Fitting a minibinder to a tail fiber assembly protein

A phenylalanine sits in a loop of this tail fiber assembly protein from Enterobacterales, offering its ring to a partner at a site that mixes nonpolar side chains with acids and asparagines. The partner here is a minibinder of 93 residues.

The target, possibly one domain of the full protein: MKMYKNFNKTDIEALSEKQRELKYNINASYLQDENGDDWYDLQKTFQPDTFKVMFDEKNTVVSIARDASTLFPLNCNIVELDSLPEGAENNGEWIFDGHQVVRGT

The starting binder: SIVDALIDVAFNNDDASDDELIDKLKEKLEAMDVPYDAFKRADGSKFESPDDVARFIFLAQGSGKSKNVSPSLRERIKESAKGLLEYLMALAQ

Nothing here is measured in a laboratory: the structures are predicted, and each effect is judged from the computed interface.

The target's phenylalanine is Phe72, and the binder's fourth helix runs across it, with Ser80 hydrogen bonding to its backbone and Leu84 resting against it. Earlier in that helix, Leu73 meets the target's Val62, and Arg76 forms salt bridges with the target's Asp56 and Glu57. Farther along, Tyr87 lies against the target's Tyr30 and Tyr40. The binder's third helix covers the target's Thr70, while a loop reaches the target's Glu89, Asn90 and Asn91. Each mutant is built from the incumbent, the best design so far, and compared with it.

The first mutant combines I77L and Y87F, and predicted affinity falls sharply. In the incumbent, Ile77 only grazes the target's Val62, while Tyr87 lies against the target's Tyr30 and Tyr40. Reshaping one side chain and removing a hydroxyl from the other look like mild changes, yet the mutant has no reliable placement on the target. Neither change can be blamed separately.

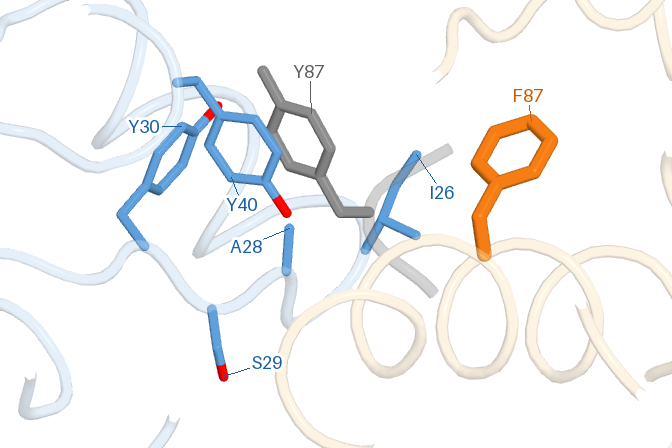
Y87F overlaid on the incumbent's pose near the target's Tyr30 and Tyr40, with the old side chain gray, the new one orange and target residues blue. Each close-up shows one of several predicted models, with close polar atoms joined by dashes; the text counts only contacts that most of the models share.

With F56Y and V69K, the predicted effect is strongly negative. The binder's Phe56, in the third helix, rests on the target's Ser69 and Thr70, and its loop residue Val69 on the target's Asn91. Both changes put polar groups into these contacts, which may be costly to bury, but the model finds no dependable arrangement to inspect.

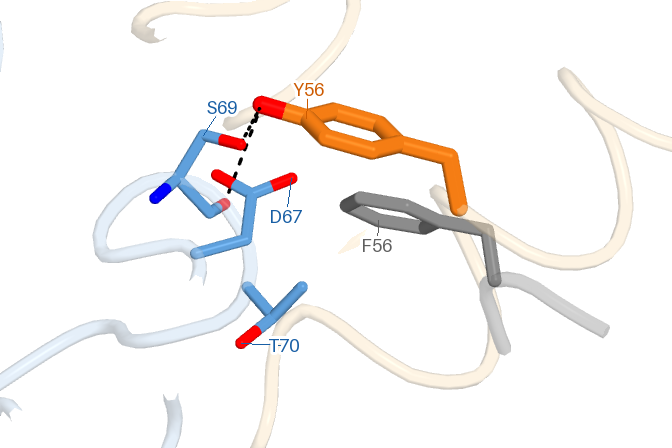
F56Y beside the target's Asp67, Ser69 and Thr70.

L59F underperforms in silico. Leu59, also in the third helix, sits against the target's Thr70, whereas phenylalanine keeps no consistent contact. The larger, rigid ring probably cannot settle where the branched leucine fits.

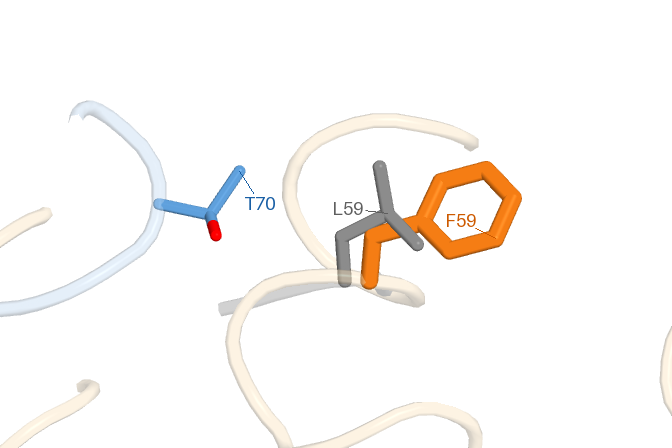
L59F beside the target's Thr70.

Pairing E86M with Y87V makes predicted affinity decrease steeply. The binder's Glu86 only brushes the target's Ile26 and Asn27, but Tyr87 has a substantial seat on the two target tyrosines. Valine is much shorter and less suited to a helix, so it is a plausible culprit. The mutant's position is uncertain, however, and methionine may contribute.

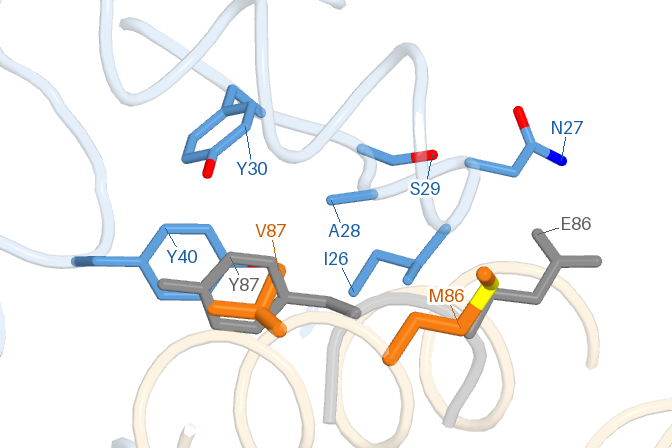
Y87V and E86M near the target's Ile26, Asn27, Tyr30 and Tyr40.

G83W comes out far behind in the prediction. The binder's Gly83 lies in the fourth helix, just touching the target's Phe72, and with tryptophan there the complex cannot be modelled with confidence. A light contact need not mean spare room: glycine may be what lets the helix approach so closely.

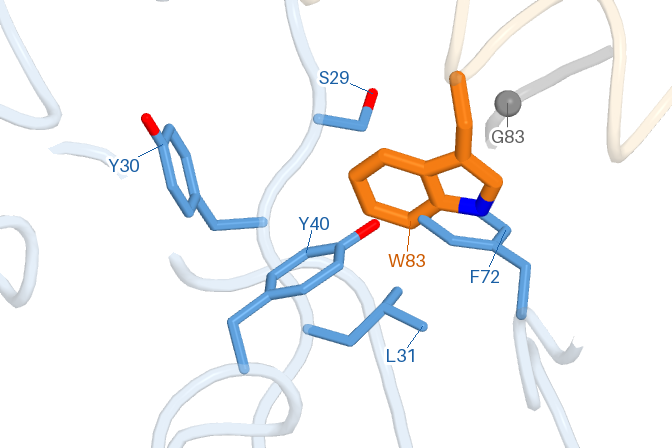
G83W overlaid on the incumbent's pose among the target's Tyr30, Leu31, Tyr40 and Phe72.

For A42R with A90L, predicted affinity falls a long way. The binder's Ala42, in a loop, touches the target's Tyr40, and its Ala90, late in the fourth helix, touches the target's Ile26. Both replacements are much bulkier, and one is charged. Crowding at either place could explain why no convincing pose emerges.

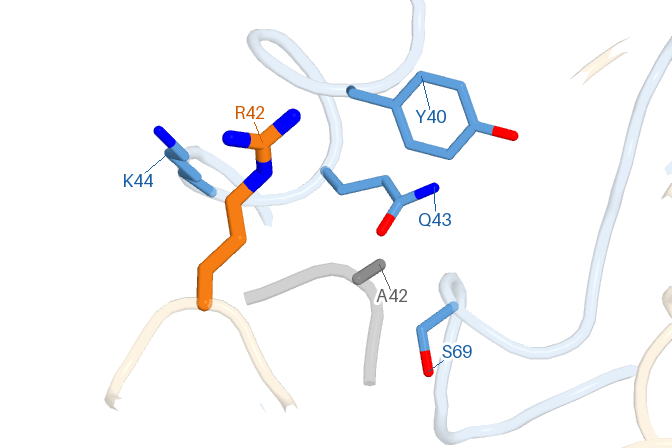
A42R overlaid on the incumbent's pose near the target's Tyr40, Gln43 and Lys44.

R76K outperforms the starting design in silico. Lysine keeps the salt bridges that arginine makes with the target's Asp56 and Glu57, but gives up its packing against the target's Val62 and Cys76. The contacts do not explain the gain, although a compact charged tip may fit the acidic patch more easily. This mutant becomes the incumbent.

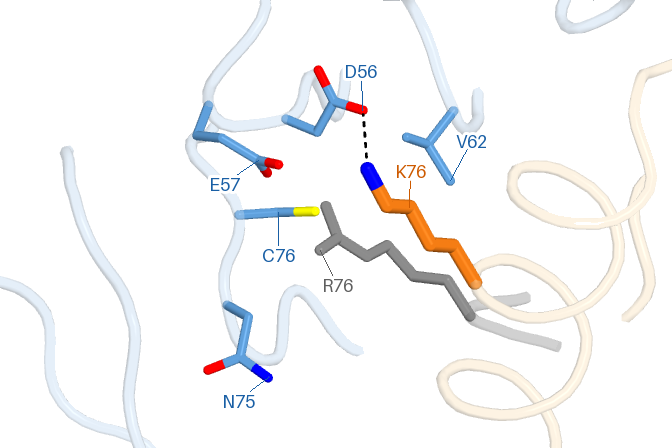
R76K near the target's Asp56, Glu57, Val62 and Cys76.

When I77H is combined with Y87F, predicted affinity rises. Where isoleucine only skims the target's Val62 and Asn90, His77 packs against both and hydrogen bonds to their backbones, as its polar ring allows. Phe87 keeps the target's Tyr30 and Tyr40 and adds Ala28 and Ser29. Elsewhere, the binder's Lys76 gains contact with Val62 but loses its bridge to Glu57.

Y87F also appears in the first mutant, with leucine at 77 and arginine at 76, so its value is hard to separate from its company. Both changes are carried forward, and they share the credit.

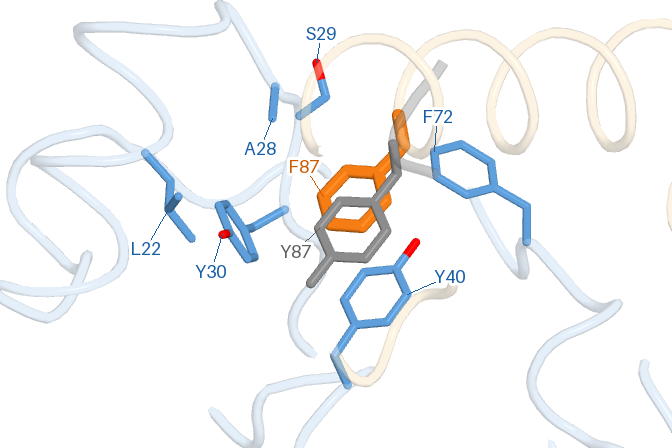
Y87F among the target's Ala28, Ser29, Tyr30 and Tyr40.

The predicted effect of S80N with A90G is negative. The binder's Ser80 hydrogen bonds to the backbone of the target's Phe72, while asparagine makes only glancing contact there and with the target's Met54 and Val62. Glycine loses the hold of the binder's Ala90 on the target's Asn27 and Ala28, and Lys76 parts from the target's Asp56. An amide may be too large for position 80, and glycine may loosen the helix.

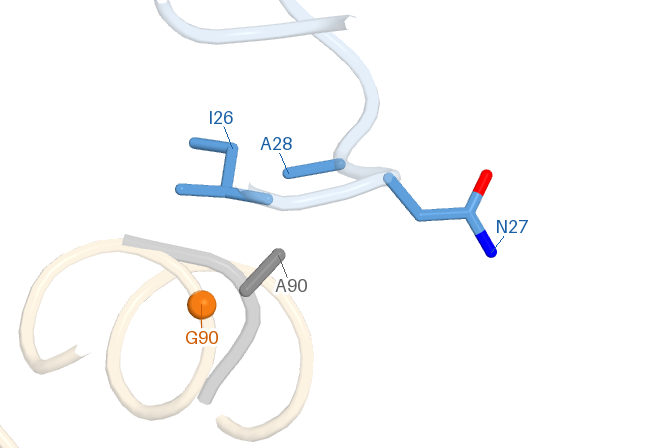
A90G near the target's Ile26, Asn27 and Ala28.

A mutant carrying K76N and H77Y underperforms badly in silico. It removes the charge that pairs with the target's Asp56 and replaces the histidine bonded to the backbones of the target's Val62 and Asn90 with a larger ring. No trustworthy pose results, and either loss could be responsible.

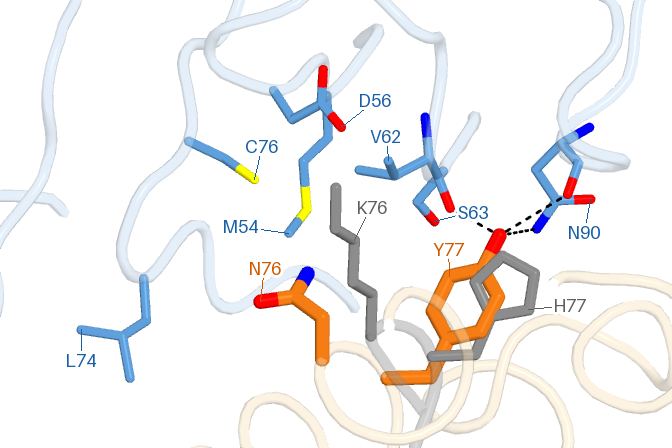
H77Y and K76N near the target's Asp56, Val62 and Asn90.

With K76N alone, predicted affinity decreases greatly. The short, neutral asparagine makes no lasting target contact, so the salt bridge to Asp56 and the packing on Val62 both disappear. The binder's His77 also loses its hydrogen bond to the target's Asn90. This change is enough to do heavy damage by itself, and since arginine and lysine both serve here, the position appears to need reach and positive charge.

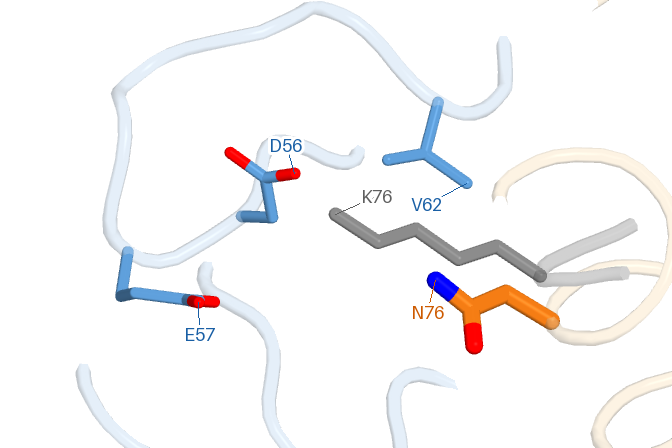
K76N near the target's Asp56, Glu57 and Val62.

L91H comes out behind in the prediction. Near the end of the fourth helix, Leu91 lightly touches the target's Ile26 and Tyr30, and histidine is just as tentative against the target's Leu22. The clearer difference is that the binder's Phe87 loses the target's Ala28 and Ser29. Leucine may help indirectly, by supporting the ring one turn away.

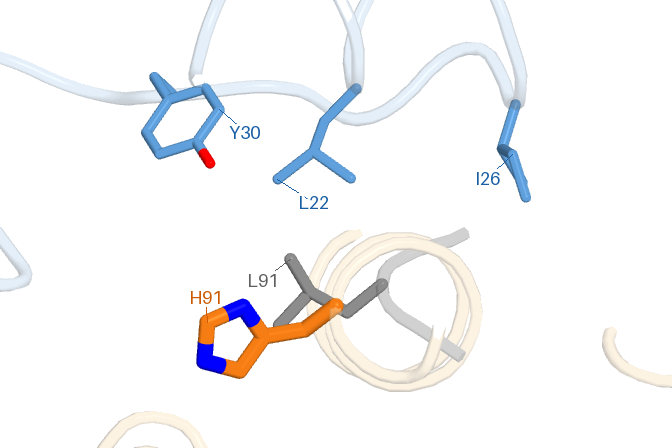
L91H near the target's Leu22, Ile26 and Tyr30.

Changing two leucines, L73H and L84F, has a large negative predicted effect. The binder's Leu73 lies against the target's Val62 and Asn91, and its Leu84 against Thr70 and Phe72. Rigid rings, one of them polar, may fit these places poorly, but the complex is too uncertain to show which matters more.

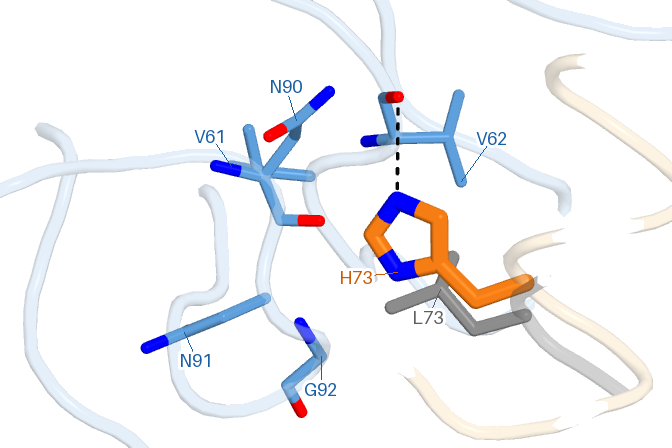
L73H near the target's Val62, Asn90 and Asn91.

L59I with F87Y makes predicted affinity fall. Isoleucine keeps the leucine's contact with the target's Thr70. The restored tyrosine still meets the target's Tyr30 and Tyr40 but loses Ala28 and Ser29, and the binder's Ala90 also leaves Ala28. This suggests that the hydroxyl is unhelpful in this background, though the change at 59 may play a part.

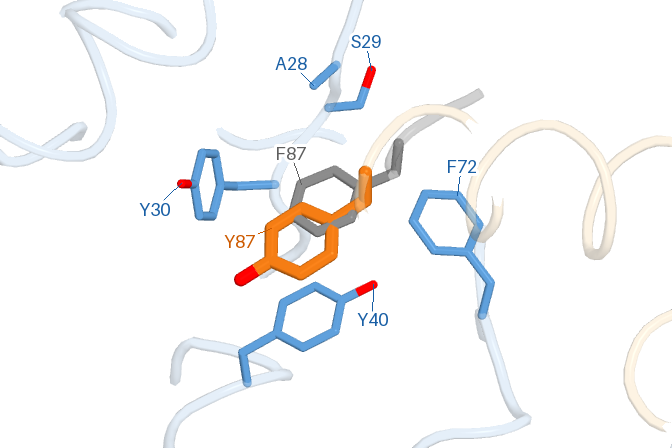
F87Y among the target's Ala28, Ser29, Tyr30 and Tyr40.

S66E leaves predicted affinity about level. In the binder's loop, Ser66 just reaches the target's Asn91, whereas the longer glutamate settles against Asn90. Meanwhile the binder's Phe87 loses the target's Ala28. The new contact brings no net benefit, and the incumbent stays.

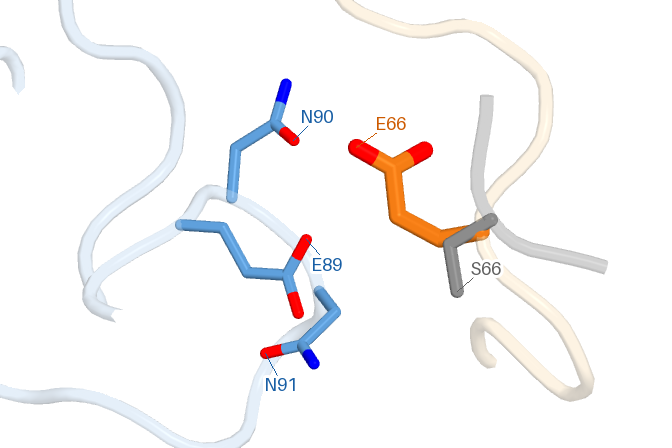
S66E near the target's Glu89, Asn90 and Asn91.

The pair F56L and F87L underperforms in silico. The binder's Leu56 hardly reaches the target's Thr70, where phenylalanine covers both Ser69 and Thr70. Leu87 retains the target's tyrosines but not Ala28 or Ser29, and the binder's His77 comes away from the target's Asn90. Both replacements remain nonpolar, so the likely shortfall is the broad surface a ring provides.

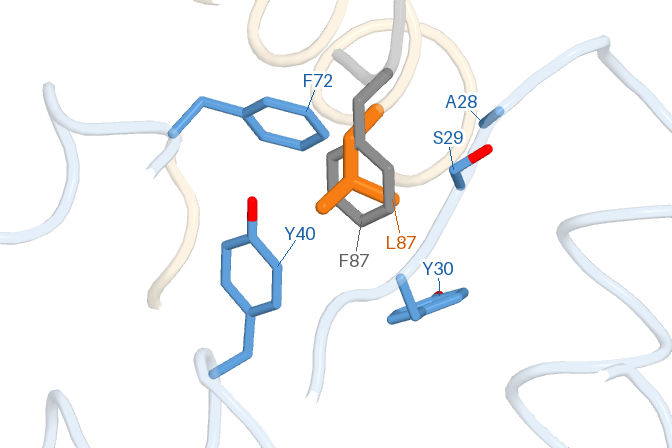
F87L among the target's Ala28, Ser29, Tyr30 and Tyr40.

With S72E and S80A, predicted affinity increases. The binder's position 72, early in the fourth helix, has no persistent target contact as either serine or glutamate. Ala80 gives up the hydrogen bond to the target's Phe72 and only brushes that residue and Met54. Elsewhere, the binder's Lys76 regains the target's Glu57, Glu79 meets Leu74 and Lys65 meets Asn90, while His77 loses its hydrogen bond to Asn90.

The changed residues' own contacts do not account for the gain. Both alanine and glutamate favor a helix more than serine does, so a steadier helix is one possible reason. The pair is kept in the new incumbent.

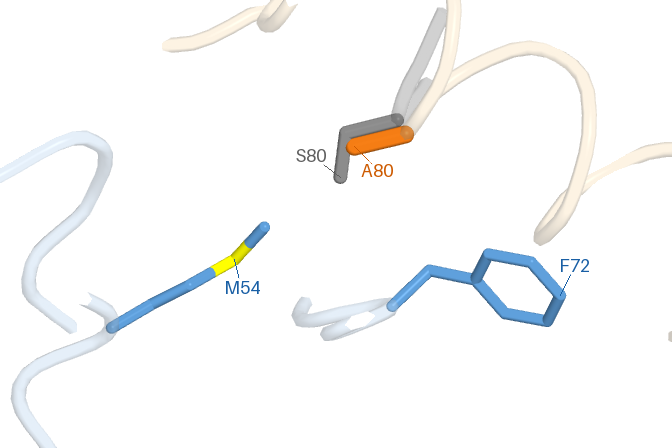
S80A beside the target's Met54 and Phe72.

A60N with E79H comes out well behind in the prediction. The local contacts hardly alter: the binder's position 60, in the third helix, still grazes the target's Thr70, and position 79 still rests on the target's Leu74. However, the binder's Leu59 loses Thr70, and its Lys65 loses both the salt bridge to the target's Glu89 and the contact with Asn90. One or both changes may shift the third helix and the following loop.

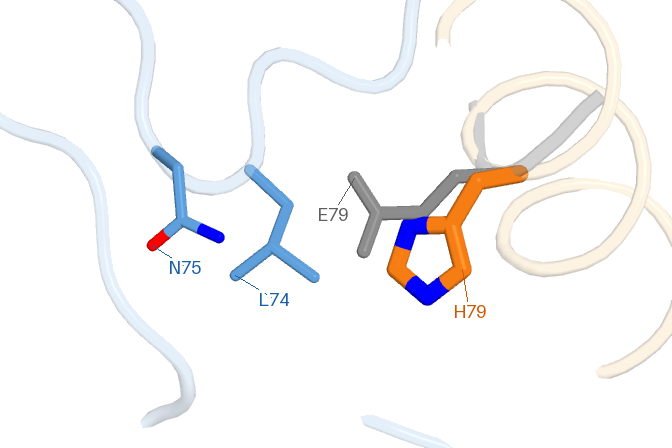
E79H beside the target's Leu74 and Asn75.

For F87E, the predicted effect is severely negative. The incumbent's ring lies among the target's Leu22, Ser29, Tyr30 and Tyr40. Glutamate keeps Ser29 and Tyr40, adds Ala28 and hydrogen bonds to the backbone of Ser29, but loses Leu22 and Tyr30. The hydrogen bond probably cannot repay the lost nonpolar contact and the cost of partly burying a charge.

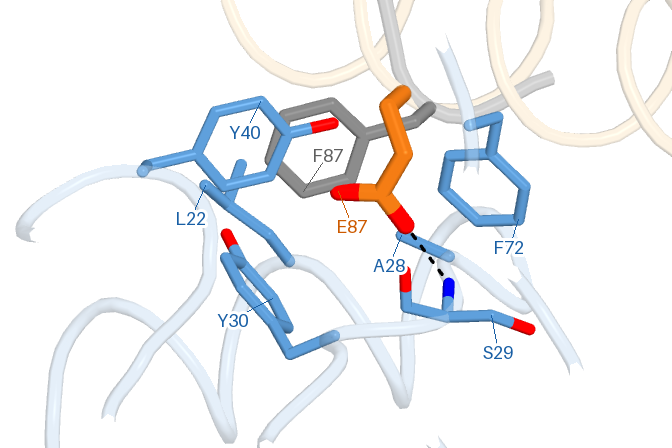
F87E among the target's Leu22, Ser29, Tyr30 and Tyr40.

The best design overall carries S72E, R76K, I77H, S80A and Y87F. It comes out far ahead of the starting binder in the prediction, and its interface is modelled with confidence.

Its sequence: SIVDALIDVAFNNDDASDDELIDKLKEKLEAMDVPYDAFKRADGSKFESPDDVARFIFLAQGSGKSKNVSPELREKHKEAAKGLLEFLMALAQ

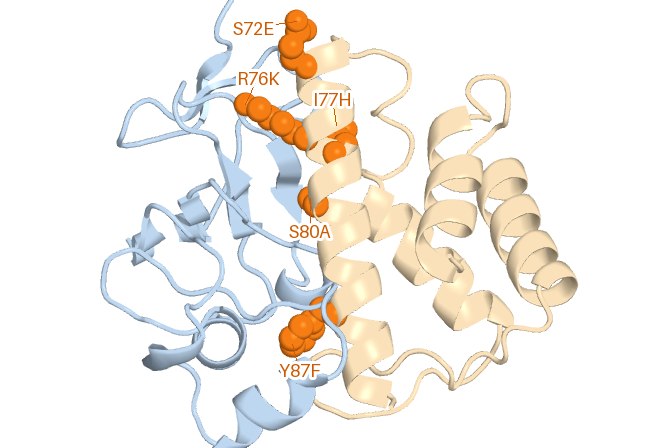
The final complex, with the target pale blue, the binder pale orange and the side chains that differ from the start shown as orange spheres.

The predictions favor a fourth helix held at two places. Binder position 76 needs a long, positive side chain for the target's Asp56 and Glu57, with lysine preferred, and beside it histidine at 77 can bond to the backbone of the target's Val62. Farther along, position 87 does best with a plain aromatic ring against the target's Leu22, Ser29, Tyr30 and Tyr40, although phenylalanine's advantage appears only in mutants with more than one change. Where the helix crosses the target's Phe72, the predictions favor small residues at 80 and 83.

Around these, the favored binder keeps leucine at 73 for the target's Val62, leucine at 84 for its Thr70 and Phe72, and Phe56 and Leu59 over its Thr70. Lys65 pairs with the target's Glu89, alanines remain at 42 and 90, and Leu91 appears to support the ring at 87. Several of these preferences rest on paired changes and are less certain. The clearest things to avoid, on the computed evidence, are a short neutral residue at 76, an acid at 87, a large ring at 83 or 59, and histidine at 91.